Antibody substitutions against the methyltransferase RsmD

The target is 16S rRNA (guanine(966)-N(2))-methyltransferase RsmD from Alphaproteobacteria.

Target sequence: MRIISGKFKGKKLFSPNNNKIRPTSDRAKEMIFNTLNSYFLDKKIKFSDLIVLDCFCGSGAIGLEFLSRGSKEIIFVDNSSESIELAKKNYFLFNESQKVKFLNIHYKELNFIKPKVNFFYLDPPYKKMDVKNILSSFSIRKILAPNVLGIIELPIEEELNCIDGYEIWKKKKVSKSLFYFLEKLN

Starting antibody Fv, numbered sequentially along each chain: VH: QVQLVQSGAEVKKPGASVKVSCKVSGYTLTDLTLHWVRQAPGKGLEWMGGFYFNIDLPIYAQKFQGRVTMTEDTSTDTAYMELSSLRSEDTAVYYCATNPDLRPRLLLWYPWGQGTLVTVSS VL: QSVVTQPPSVSAAPGQKVTISCSGSSSNIGSGYVSWYQQLPGTAPKLLIYDNNKRPSGIPDRFSGSKSGTSATLGITGLQTGDEADYYCGTTDTSTLEIVFGGGTKLTVL

Folding the sequences together gives this model.
């Protein structure tokens, strides 16, 4: 698994030693960031303005793609100590001094994030119903900025139709996963 | 301005453990990384492991995995290295060294502690 | 363990120059940031060079470093008797995250 683009393009990441850490494939990452590049160009959004929450971060591959593209800050969250350790080791390879936080916590324990998150990536090991609970928790705890953007990865079996307060502006399939691209409605 | 002061020499028997301390002054531990390096008599430098306090990540050399533990006490700005199941070949001078640059692969190691002689003999 | 290799000894006369090589692989020297340390007899190592070719404050410019491919070089000009010491290169191995020192080079000033 490698970083696809940006400052660290081609950097090889450490692989998970267990099957509970599900790394996003290079093909899925390519699709995700091609889709984001087009959207960001159209909306005049810069990666350098993003405060990214990589929730259920696993190896940190997605968050590290944002870091490689110059994002302002990446917050890695996972309740697995193995996942957080792997994400830290992958970050180590980047030889960066700042711009990351690692939280070995459950998403319900997220509290007071400064600055507020304006982009999220969710790859939960749960059903689609849990996604709505996750986003509700973020709203109640006020960790999301206005106009937040996000991506949700779910198994193909857990298709989403709608999410209150969000527009699904793109839906993509890669292998056995569906990727939902969200924009917060105001 | 930064100083590293290590604990005194120790004599141990095979099978025992040793815990070497390294008191850091002039820094906040979260602003640095700290490394342990040993040197057997007449031999070269051997890295044992490092603690990247800014991201709470210990990395141990594979050779010492399972025998070494690196910990800290932030209230006293003191780092510790504990080596268990000692053997005669663990006889060495043990150094701590800091890296005040948080880029973990930039080996800007200064200062070093004065060294702690650990002698393992029956 | 196969590690970063240095010549075991080098020598030169006072006022002369010497180079000390440090050879490794693509995962260590080739992808890392090389540092050099001087160890005078009975003392802790002292940083001479970091980031391949940078000198920390207080290190005279007669000490220099370079890196090319999987090799690094420490250069010392205007040799002094006080330069007689052991010299070590060090870098990170990106496949293991371990820090690897070369075996050391004893410099004798004749």
């Amino acid at each position: 698994m490698r970083i696809i683009s940006g400052k660290f393009k081609g950097k090889k990441l450490f692989s998970p030693n267990n099957n509970k850490i599900r790394p996003t494939s290079d093909r899925a990452k390519e699709m995700i960031f091609n889709t984001l590049n087009s959207y960001f160009l159209d909306k005049k959004i810069k990666f350098s303005d993003l405060i990214v929450l990589d929730c259920f971060c696993g190896s940190g591959a997605i968050g590290l793609e944002f870091l490689s593209r110059g994002s302002k800050e990446i917050i890695f969250v996972d309740n697995s100590s193995e996942s957080i350790e792997l994400a830290k080791k992958n970050y180590f390879l980047f030889n960066e001094s700042q711009k990351v936080k690692f939280l070995n916590i459950h998403y319900k324990e997220l509290n007071f994030i400064k600055p507020k998150v304006n982009f999220f990536y969710l790859d939960p090991p749960y059903k689609k119903m849990d996604v709505k609970n996750i986003l509700s928790s973020f709203s109640i705890r006020k960790i999301l900025a206005p106009n937040v953007l996000g991506i949700i990865e779910l198994p193909i079996e857990e298709e989403l139709n709608c999410i209150d307060g969000y527009e699904i502006w793109k839906k993509k399939k890669v292998s056995k996963s569906l990727f939902y691209f969200l924009e917060k409605l105001n | 301005q930064v100083q590293l002061v290590q604990s005194g020499a120790e004599v141990k028997k095979p099978g025992a453990s040793v815990k070497v301390s390294c008191k850091v002054s002039g820094y906040t531990l979260t602003d640095l990384t700290l490394h342990w390096v040993r040197q057997a008599p007449g031999k070269g430098l051997e890295w044992m492991g490092g603690f990247y306090f800014n991201i709470d990540l210990p990395i141990y050399a594979q050779k010492f995995q399972g025998r070494v533990t690196m910990t800290e006490d932030t209230s006293t700005d003191t780092a510790y290295m504990e080596l268990s199941s000692l053997r005669s070949e663990d006889t060495a001078v043990y150094y701590c060294a800091t890296n005040p640059d948080l880029r973990p692969r930039l080996l800007l190691w200064y200062p070093w502690g004065q060294g702690t002689l650990v002698t393992v003999s029956s | 363990q196969s590690v970063v290799t240095q010549p075991p000894s080098v020598s030169a006369a006072p006022g002369q120059k010497v180079t000390i090589s440090c050879s490794g692989s693509s995962s260590n020297i080739g992808s890392g940031y090389v540092s050099w340390y001087q160890q005078l007899p009975g003392t802790a190592p002292k940083l001479l060079i970091y980031d391949n070719n940078k000198r920390p404050s207080g290190i005279p410019d007669r000490f220099s470093g370079s890196k090319s491919g999987t090799s690094a070089t420490l250069g010392i000009t205007g040799l002094q008797t006080g330069d007689e010491a052991d010299y070590y290169c060090g870098t990170t191995d990106t496949s293991t995250l371990e820090i690897v020192f070369g075996g050391g080079t004893k410099l004798t000033v004749l």

Every structure and binding outcome here comes from computation, not from experiment.

1. Problem: Heavy-chain R105, in CDR-H3, lies against target F92, L93 and N95, hydrogen-bonds to L93 and N95, and sits near the like-charged target K11. Light-chain Y33, in CDR-L1, also contacts N95. How do R105→T and Y33→H fare together? Solution: The candidate comes out far behind in the prediction, with no reliable binding pose. Both new side chains are smaller and may leave the surface around N95 poorly covered. The starting design stays.

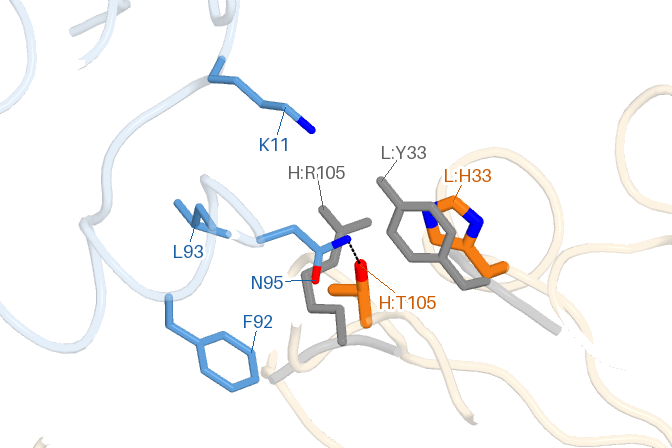
Heavy-chain R105→T and light-chain Y33→H near target K11, F92, L93 and N95, with old side chains gray, new ones orange and target residues blue. Throughout, dashed lines are the polar contacts of just the one model drawn; a bond that most other predictions lack is treated as absent in the text.

2. Problem: Heavy-chain R103, in CDR-H3, runs along the target loop N95, E96 and S97. Light-chain S95, in CDR-L3, grazes target F14. What follows from R103→L with S95→A? Solution: The pair is predicted to be severely damaging, and the antibody cannot be placed with confidence. Leucine may suit this polar, acidic loop less well than a long, positive arginine, though the two substitutions are not separated.

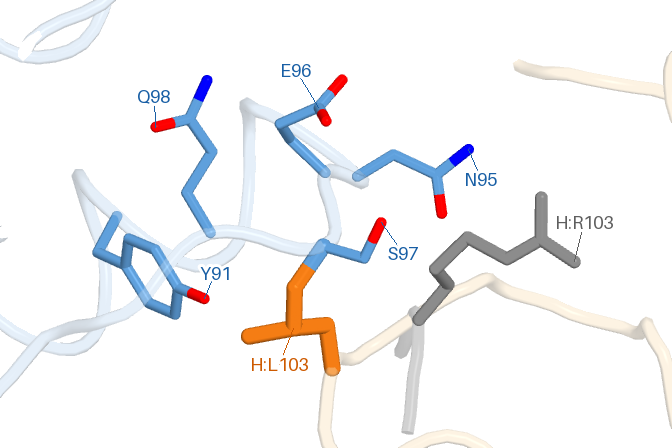
Heavy-chain R103→L beside target N95, E96 and S97.

3. Problem: Neither heavy-chain P58, in CDR-H2, nor heavy-chain N99, in CDR-H3, touches the target consistently. What do P58→K and N99→S do? Solution: This candidate comes out far ahead in the prediction, and both substitutions are carried forward. The new residues also lack steady contacts, so the interface does not explain the gain. One or both may help the loops adopt a favorable shape.

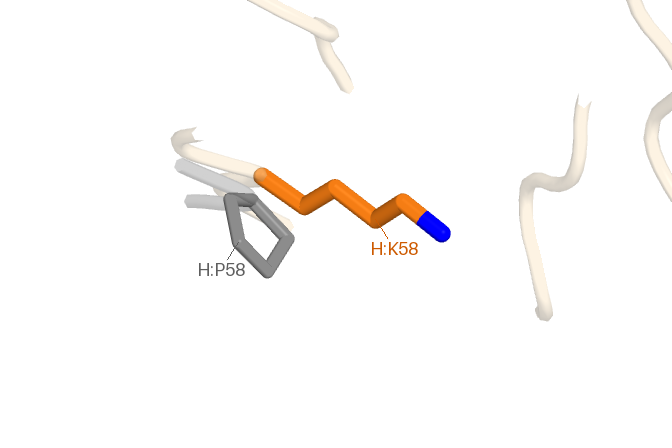
Heavy-chain P58→K, with no target residue near enough to draw.

4. Problem: In CDR-H2, heavy-chain Y52 rests on target F92 and heavy-chain L57 on target K88, both in a helix. How do Y52→F and L57→N compare with the best design so far? Solution: They fall far behind in the prediction, and no dependable pose emerges. Phenylalanine lacks the tyrosine hydroxyl, while asparagine puts a polar amide where leucine could cover the hydrocarbon stem of the lysine. Either might be responsible.

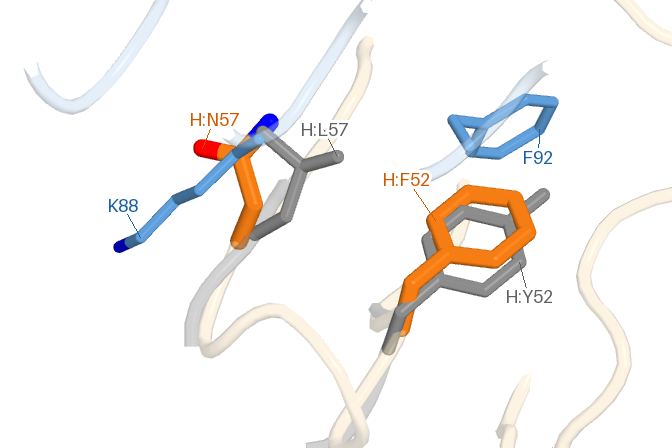
Heavy-chain L57→N and Y52→F, overlaid on the earlier design's pose, with target K88 and F92.

5. Problem: Heavy-chain R105 spans target F92, L93 and N95, while light-chain T94, in CDR-L3, only brushes target F14 and L93. What happens with R105→W and T94→F? Solution: Heavy damage to binding is predicted. W105 retains only its contact and backbone hydrogen bond with N95, light-chain Y33 loses N95, and F94 remains at the fringe. The rigid indole may be unable to follow the arginine's path along the helix.

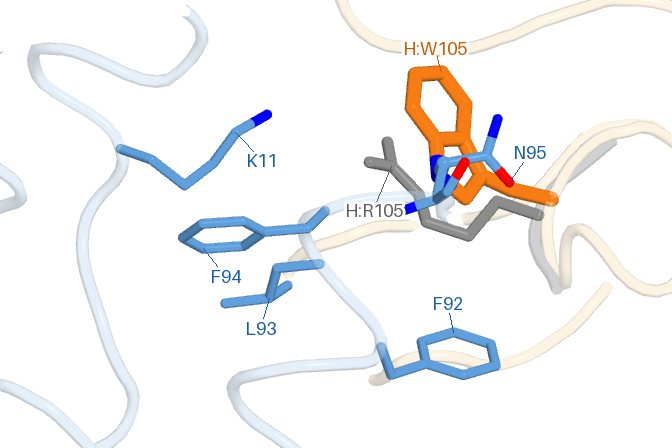
Heavy-chain R105→W with target K11, F92, L93 and N95.

6. Problem: Heavy-chain P104, in CDR-H3, sits against target F92 and N95, and light-chain Y33 meets N95 too. What is the effect of P104→Q with Y33→K? Solution: The prediction puts this candidate far behind, without a trustworthy pose. Two rings give way to flexible polar chains, which could loosen CDR-H3 and remove a flat surface beside N95.

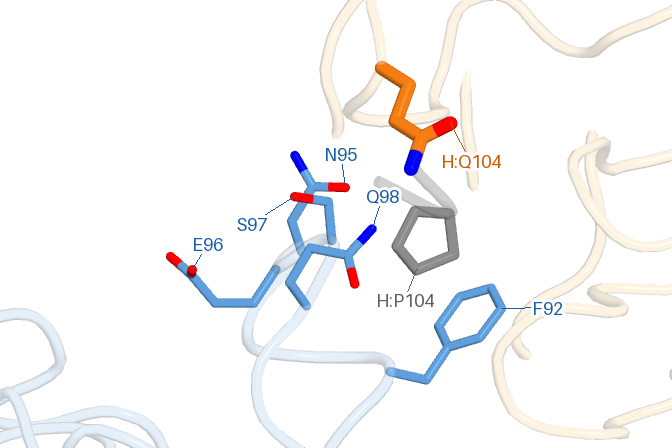
Heavy-chain P104→Q, overlaid on the earlier design's pose, near target F92, N95, E96 and S97.

7. Problem: Heavy-chain N54, in CDR-H2, lightly touches target S97, and light-chain T92, in CDR-L3, makes only glancing contact with target F92. How do N54→G and T92→L fare? Solution: They come out behind in the prediction. Light-chain L92 does settle onto F92, but G54 has no steady contact, heavy-chain L57 loses K88 and heavy-chain R105 loses F92. The leucine may displace its neighbors, or the glycine may slacken CDR-H2.

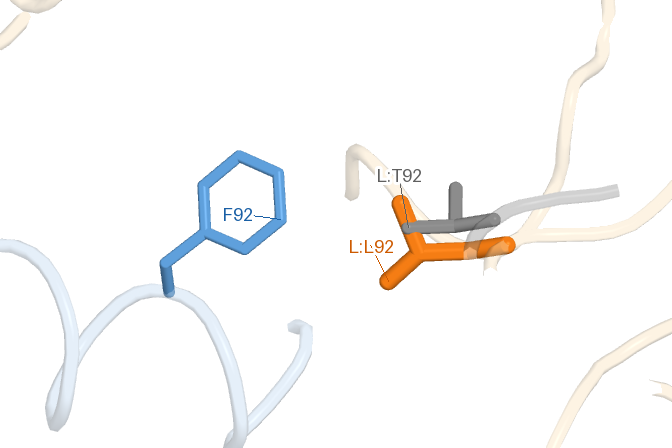
Light-chain T92→L beside target F92.

8. Problem: Heavy-chain R103 covers target N95, E96 and S97, and heavy-chain R105 covers F92, L93 and N95. What comes of R103→K with R105→Y? Solution: The combination is predicted to be damaging. Y105 keeps all three neighbors and the backbone bond to N95, though not the bond to L93, and heavy-chain L57 gains F92. However, K103 reaches only N95, and light-chain Y33 loses that residue. Positive charge alone apparently does not reproduce the arginine's coverage of the loop, but the tyrosine may share the blame.

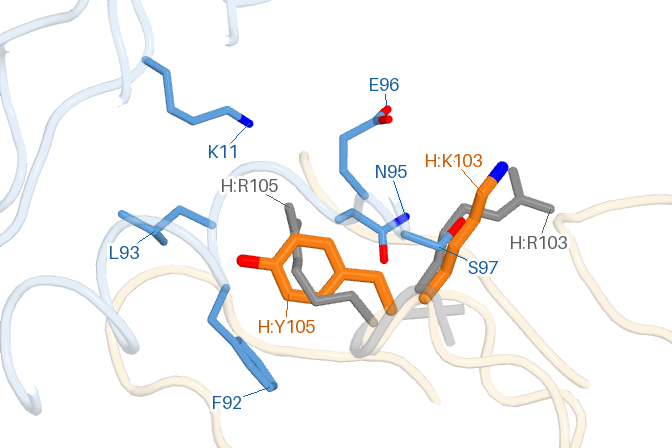
Heavy-chain R105→Y and R103→K with target K11, F92, L93, N95, E96 and S97.

9. Problem: Light-chain S95 just reaches target F14. What does S95→L do by itself? Solution: It is predicted to be tolerated, finishing about level with the best design so far, and is not adopted. Leucine still only grazes F14, so this position probably lies too far out for extra hydrophobic bulk to matter.

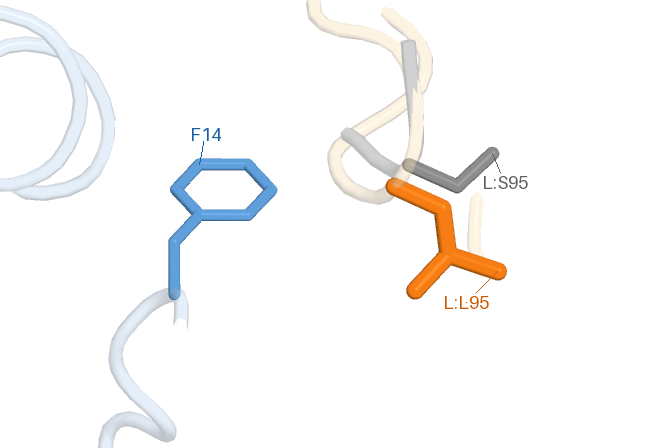
Light-chain S95→L near target F14.

10. Problem: Heavy-chain I55, in CDR-H2, nestles against target Y91 and the strand residue F102, and its backbone hydrogen-bonds to K88. Light-chain S95 skims F14. What results from I55→E with S95→E? Solution: In the prediction, the candidate comes out behind. E55 keeps the backbone bond and Y91 but loses F102, while light-chain E95 stays peripheral. A carboxylate is likely a poor match for this aromatic patch, although the second added charge could contribute.

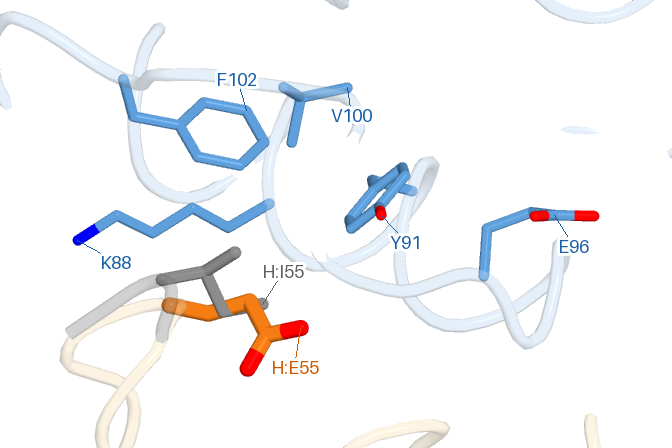
Heavy-chain I55→E with target K88, Y91, E96, V100 and F102.

11. Problem: Heavy-chain F53, in CDR-H2, and heavy-chain Y110, in CDR-H3, have no lasting contact with the target. How do F53→H and Y110→V fare? Solution: They are predicted to be advantageous, and both join the best design so far. Neither new residue engages the target steadily, but light-chain T94 now rests on target L93. A small shift in the loops or the pose may be the cause, and neither substitution can be credited alone.

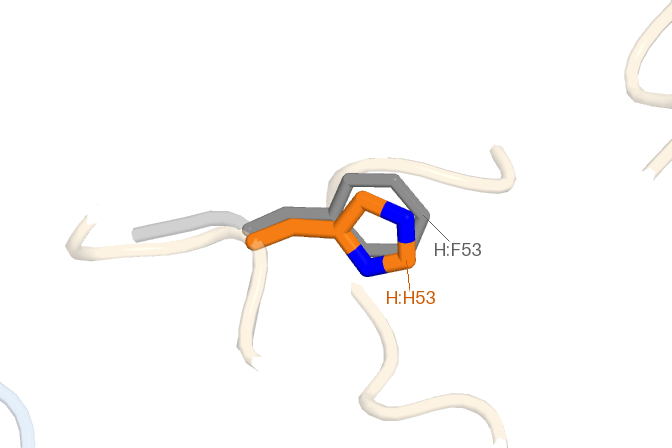
Heavy-chain F53→H, with no target residue within drawing range.

12. Problem: Heavy-chain D56, in CDR-H2, hydrogen-bonds through its backbone to target K88, and heavy-chain P104 contacts target F92 and N95. What follows from D56→W with P104→Y? Solution: This candidate trails far behind in the prediction. W56 preserves the backbone bond, but Y104 holds only F92. A hydrogen bond from heavy-chain N54 to the backbone of target S97 disappears, as does the contact between light-chain T94 and L93. The bulky rings may disturb the fit, and losing proline may also reshape CDR-H3.

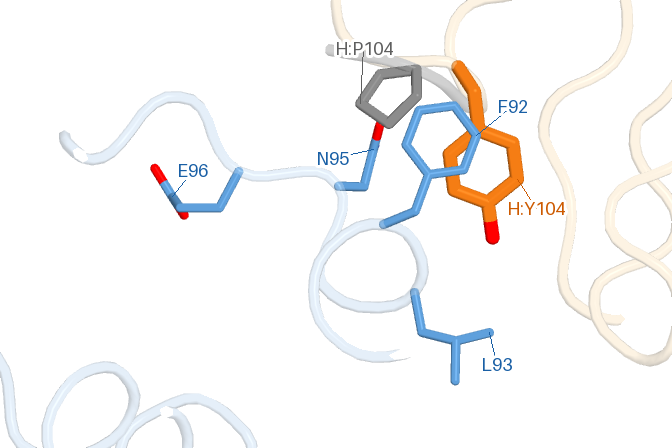
Heavy-chain P104→Y with target F92, L93, N95 and E96.

13. Problem: Heavy-chain R105 contacts target F92, L93 and N95, hydrogen-bonds to the latter two, and lies close to K11. What does R105→M do alone? Solution: It comes out ahead in the prediction and is carried forward. Methionine gives up the hydrogen bond to the L93 backbone but keeps all three neighbors and the backbone bond to N95. It probably offers arginine's slender reach without the repulsion from K11. Threonine, tryptophan and tyrosine also removed the charge, yet their candidates fell behind, so shape may matter too, although each came with a second substitution.

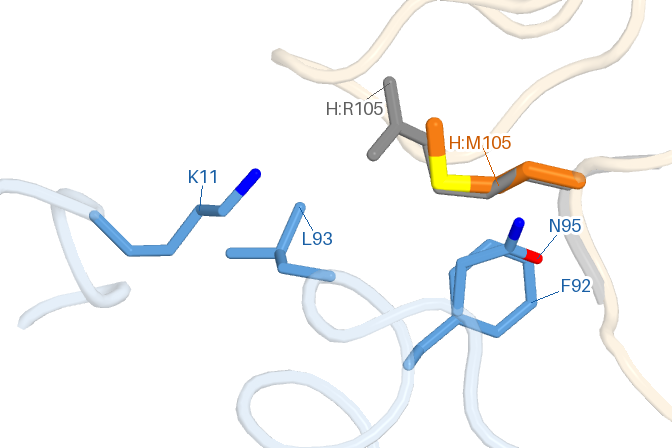
Heavy-chain R105→M with target K11, F92, L93 and N95.

14. Problem: Heavy-chain L57 leans on target K88, and light-chain Y33 on target N95. What is the effect of L57→V with Y33→F? Solution: The pair is predicted to be highly damaging. Both contacts survive, so they do not account for the drop. Leucine's extra reach or the tyrosine hydroxyl may matter in subtler ways.

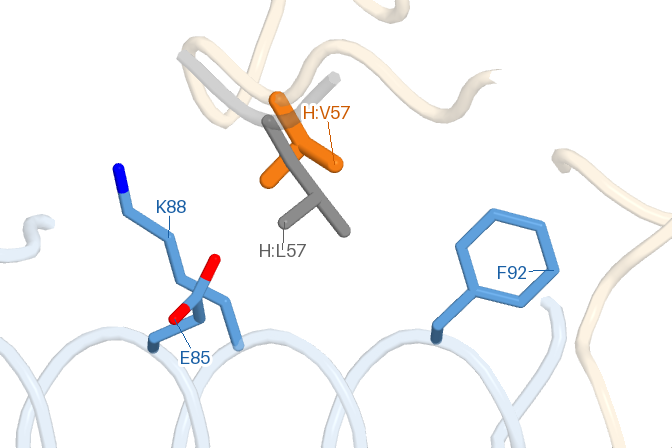
Heavy-chain L57→V near target E85, K88 and F92.

15. Problem: Heavy-chain L57 contacts target K88, and heavy-chain R103 lines the N95 to S97 loop. How do L57→F and R103→Q fare? Solution: The prediction places them behind the best design so far. Yet F57 spreads across E85, K88, K89 and F92, and Q103 keeps the loop contacts while adding a hydrogen bond to the N95 backbone. The contacts therefore leave the result unexplained. Losing positive charge near E96, or setting a ring among charged residues, might outweigh the additions.

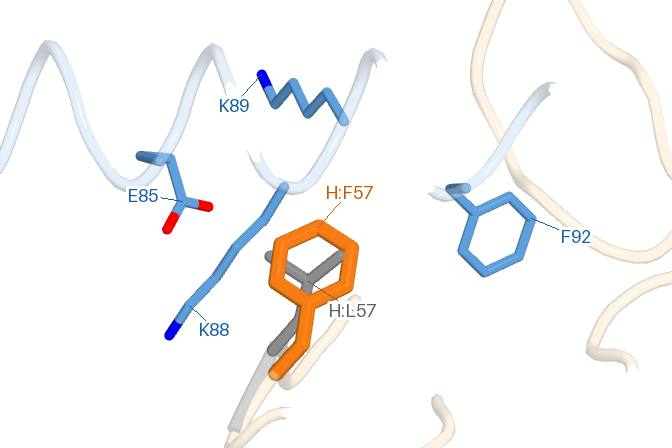
Heavy-chain L57→F with target E85, K88, K89 and F92.

16. Problem: Heavy-chain I55 engages target K88, Y91 and F102, while heavy-chain R103 engages N95, E96 and S97. What happens with I55→G and R103→N? Solution: Severe damage is predicted, and no convincing pose is found. Glycine has no side chain for the aromatic patch, and asparagine is shorter than arginine and neutral, so two parts of the interface may weaken at once.

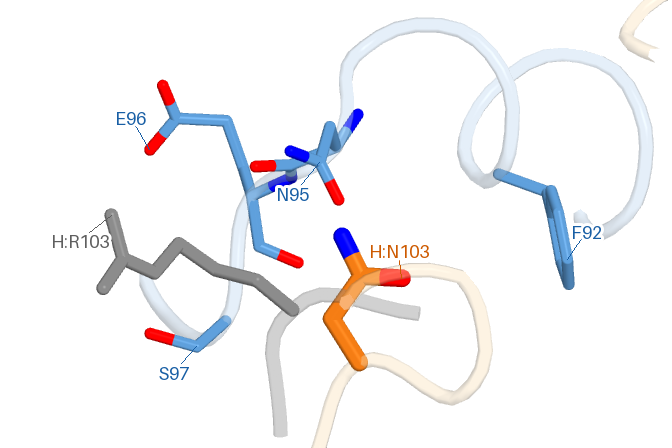
Heavy-chain R103→N, overlaid on the earlier design's pose, with target F92, N95, E96 and S97.

The best design overall is candidate 13, carrying heavy-chain F53→H, P58→K, N99→S, R105→M and Y110→V with an unchanged light chain. It comes out far ahead of the start in the prediction, with a confidently modelled interface.

Final sequence: VH: QVQLVQSGAEVKKPGASVKVSCKVSGYTLTDLTLHWVRQAPGKGLEWMGGFYHNIDLKIYAQKFQGRVTMTEDTSTDTAYMELSSLRSEDTAVYYCATSPDLRPMLLLWVPWGQGTLVTVSS VL: QSVVTQPPSVSAAPGQKVTISCSGSSSNIGSGYVSWYQQLPGTAPKLLIYDNNKRPSGIPDRFSGSKSGTSATLGITGLQTGDEADYYCGTTDTSTLEIVFGGGTKLTVL

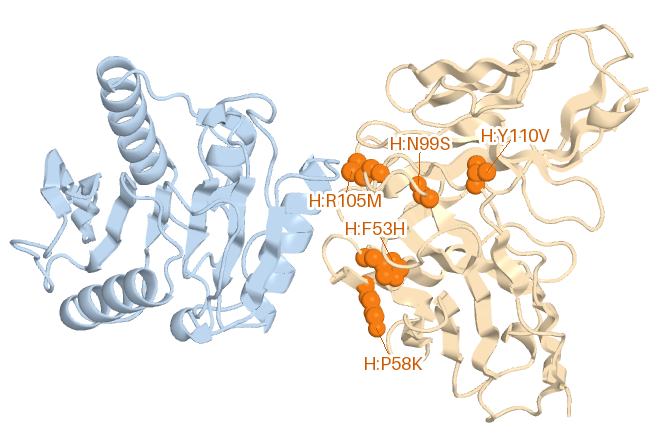
The whole final complex, with the target pale blue, the antibody pale orange and side chains that differ from the start as orange spheres.

The predictions favor a binder that surrounds target F92 and holds the neighboring N95 to S97 loop. Heavy-chain Y52, I59, P104 and M105 and light-chain L97 enclose F92 with largely nonpolar surface. Heavy-chain 105 does best with a long, flexible, uncharged side chain, and position 55 with a hydrophobic one against Y91 and F102. The backbones of heavy-chain I55 and D56 hydrogen-bond to K88, with L57 alongside. At the loop, the favored set is heavy-chain N54, L102, R103 and P104, plus light-chain Y33.

The predictions disfavor charge or lost bulk at heavy-chain 55, short or ring-bearing side chains at 105, and replacing heavy-chain L57, R103, P104 or light-chain Y33, although all of this evidence comes from paired substitutions. Additional contacts do not guarantee a predicted gain, and loop positions that stay clear of the target are worth varying.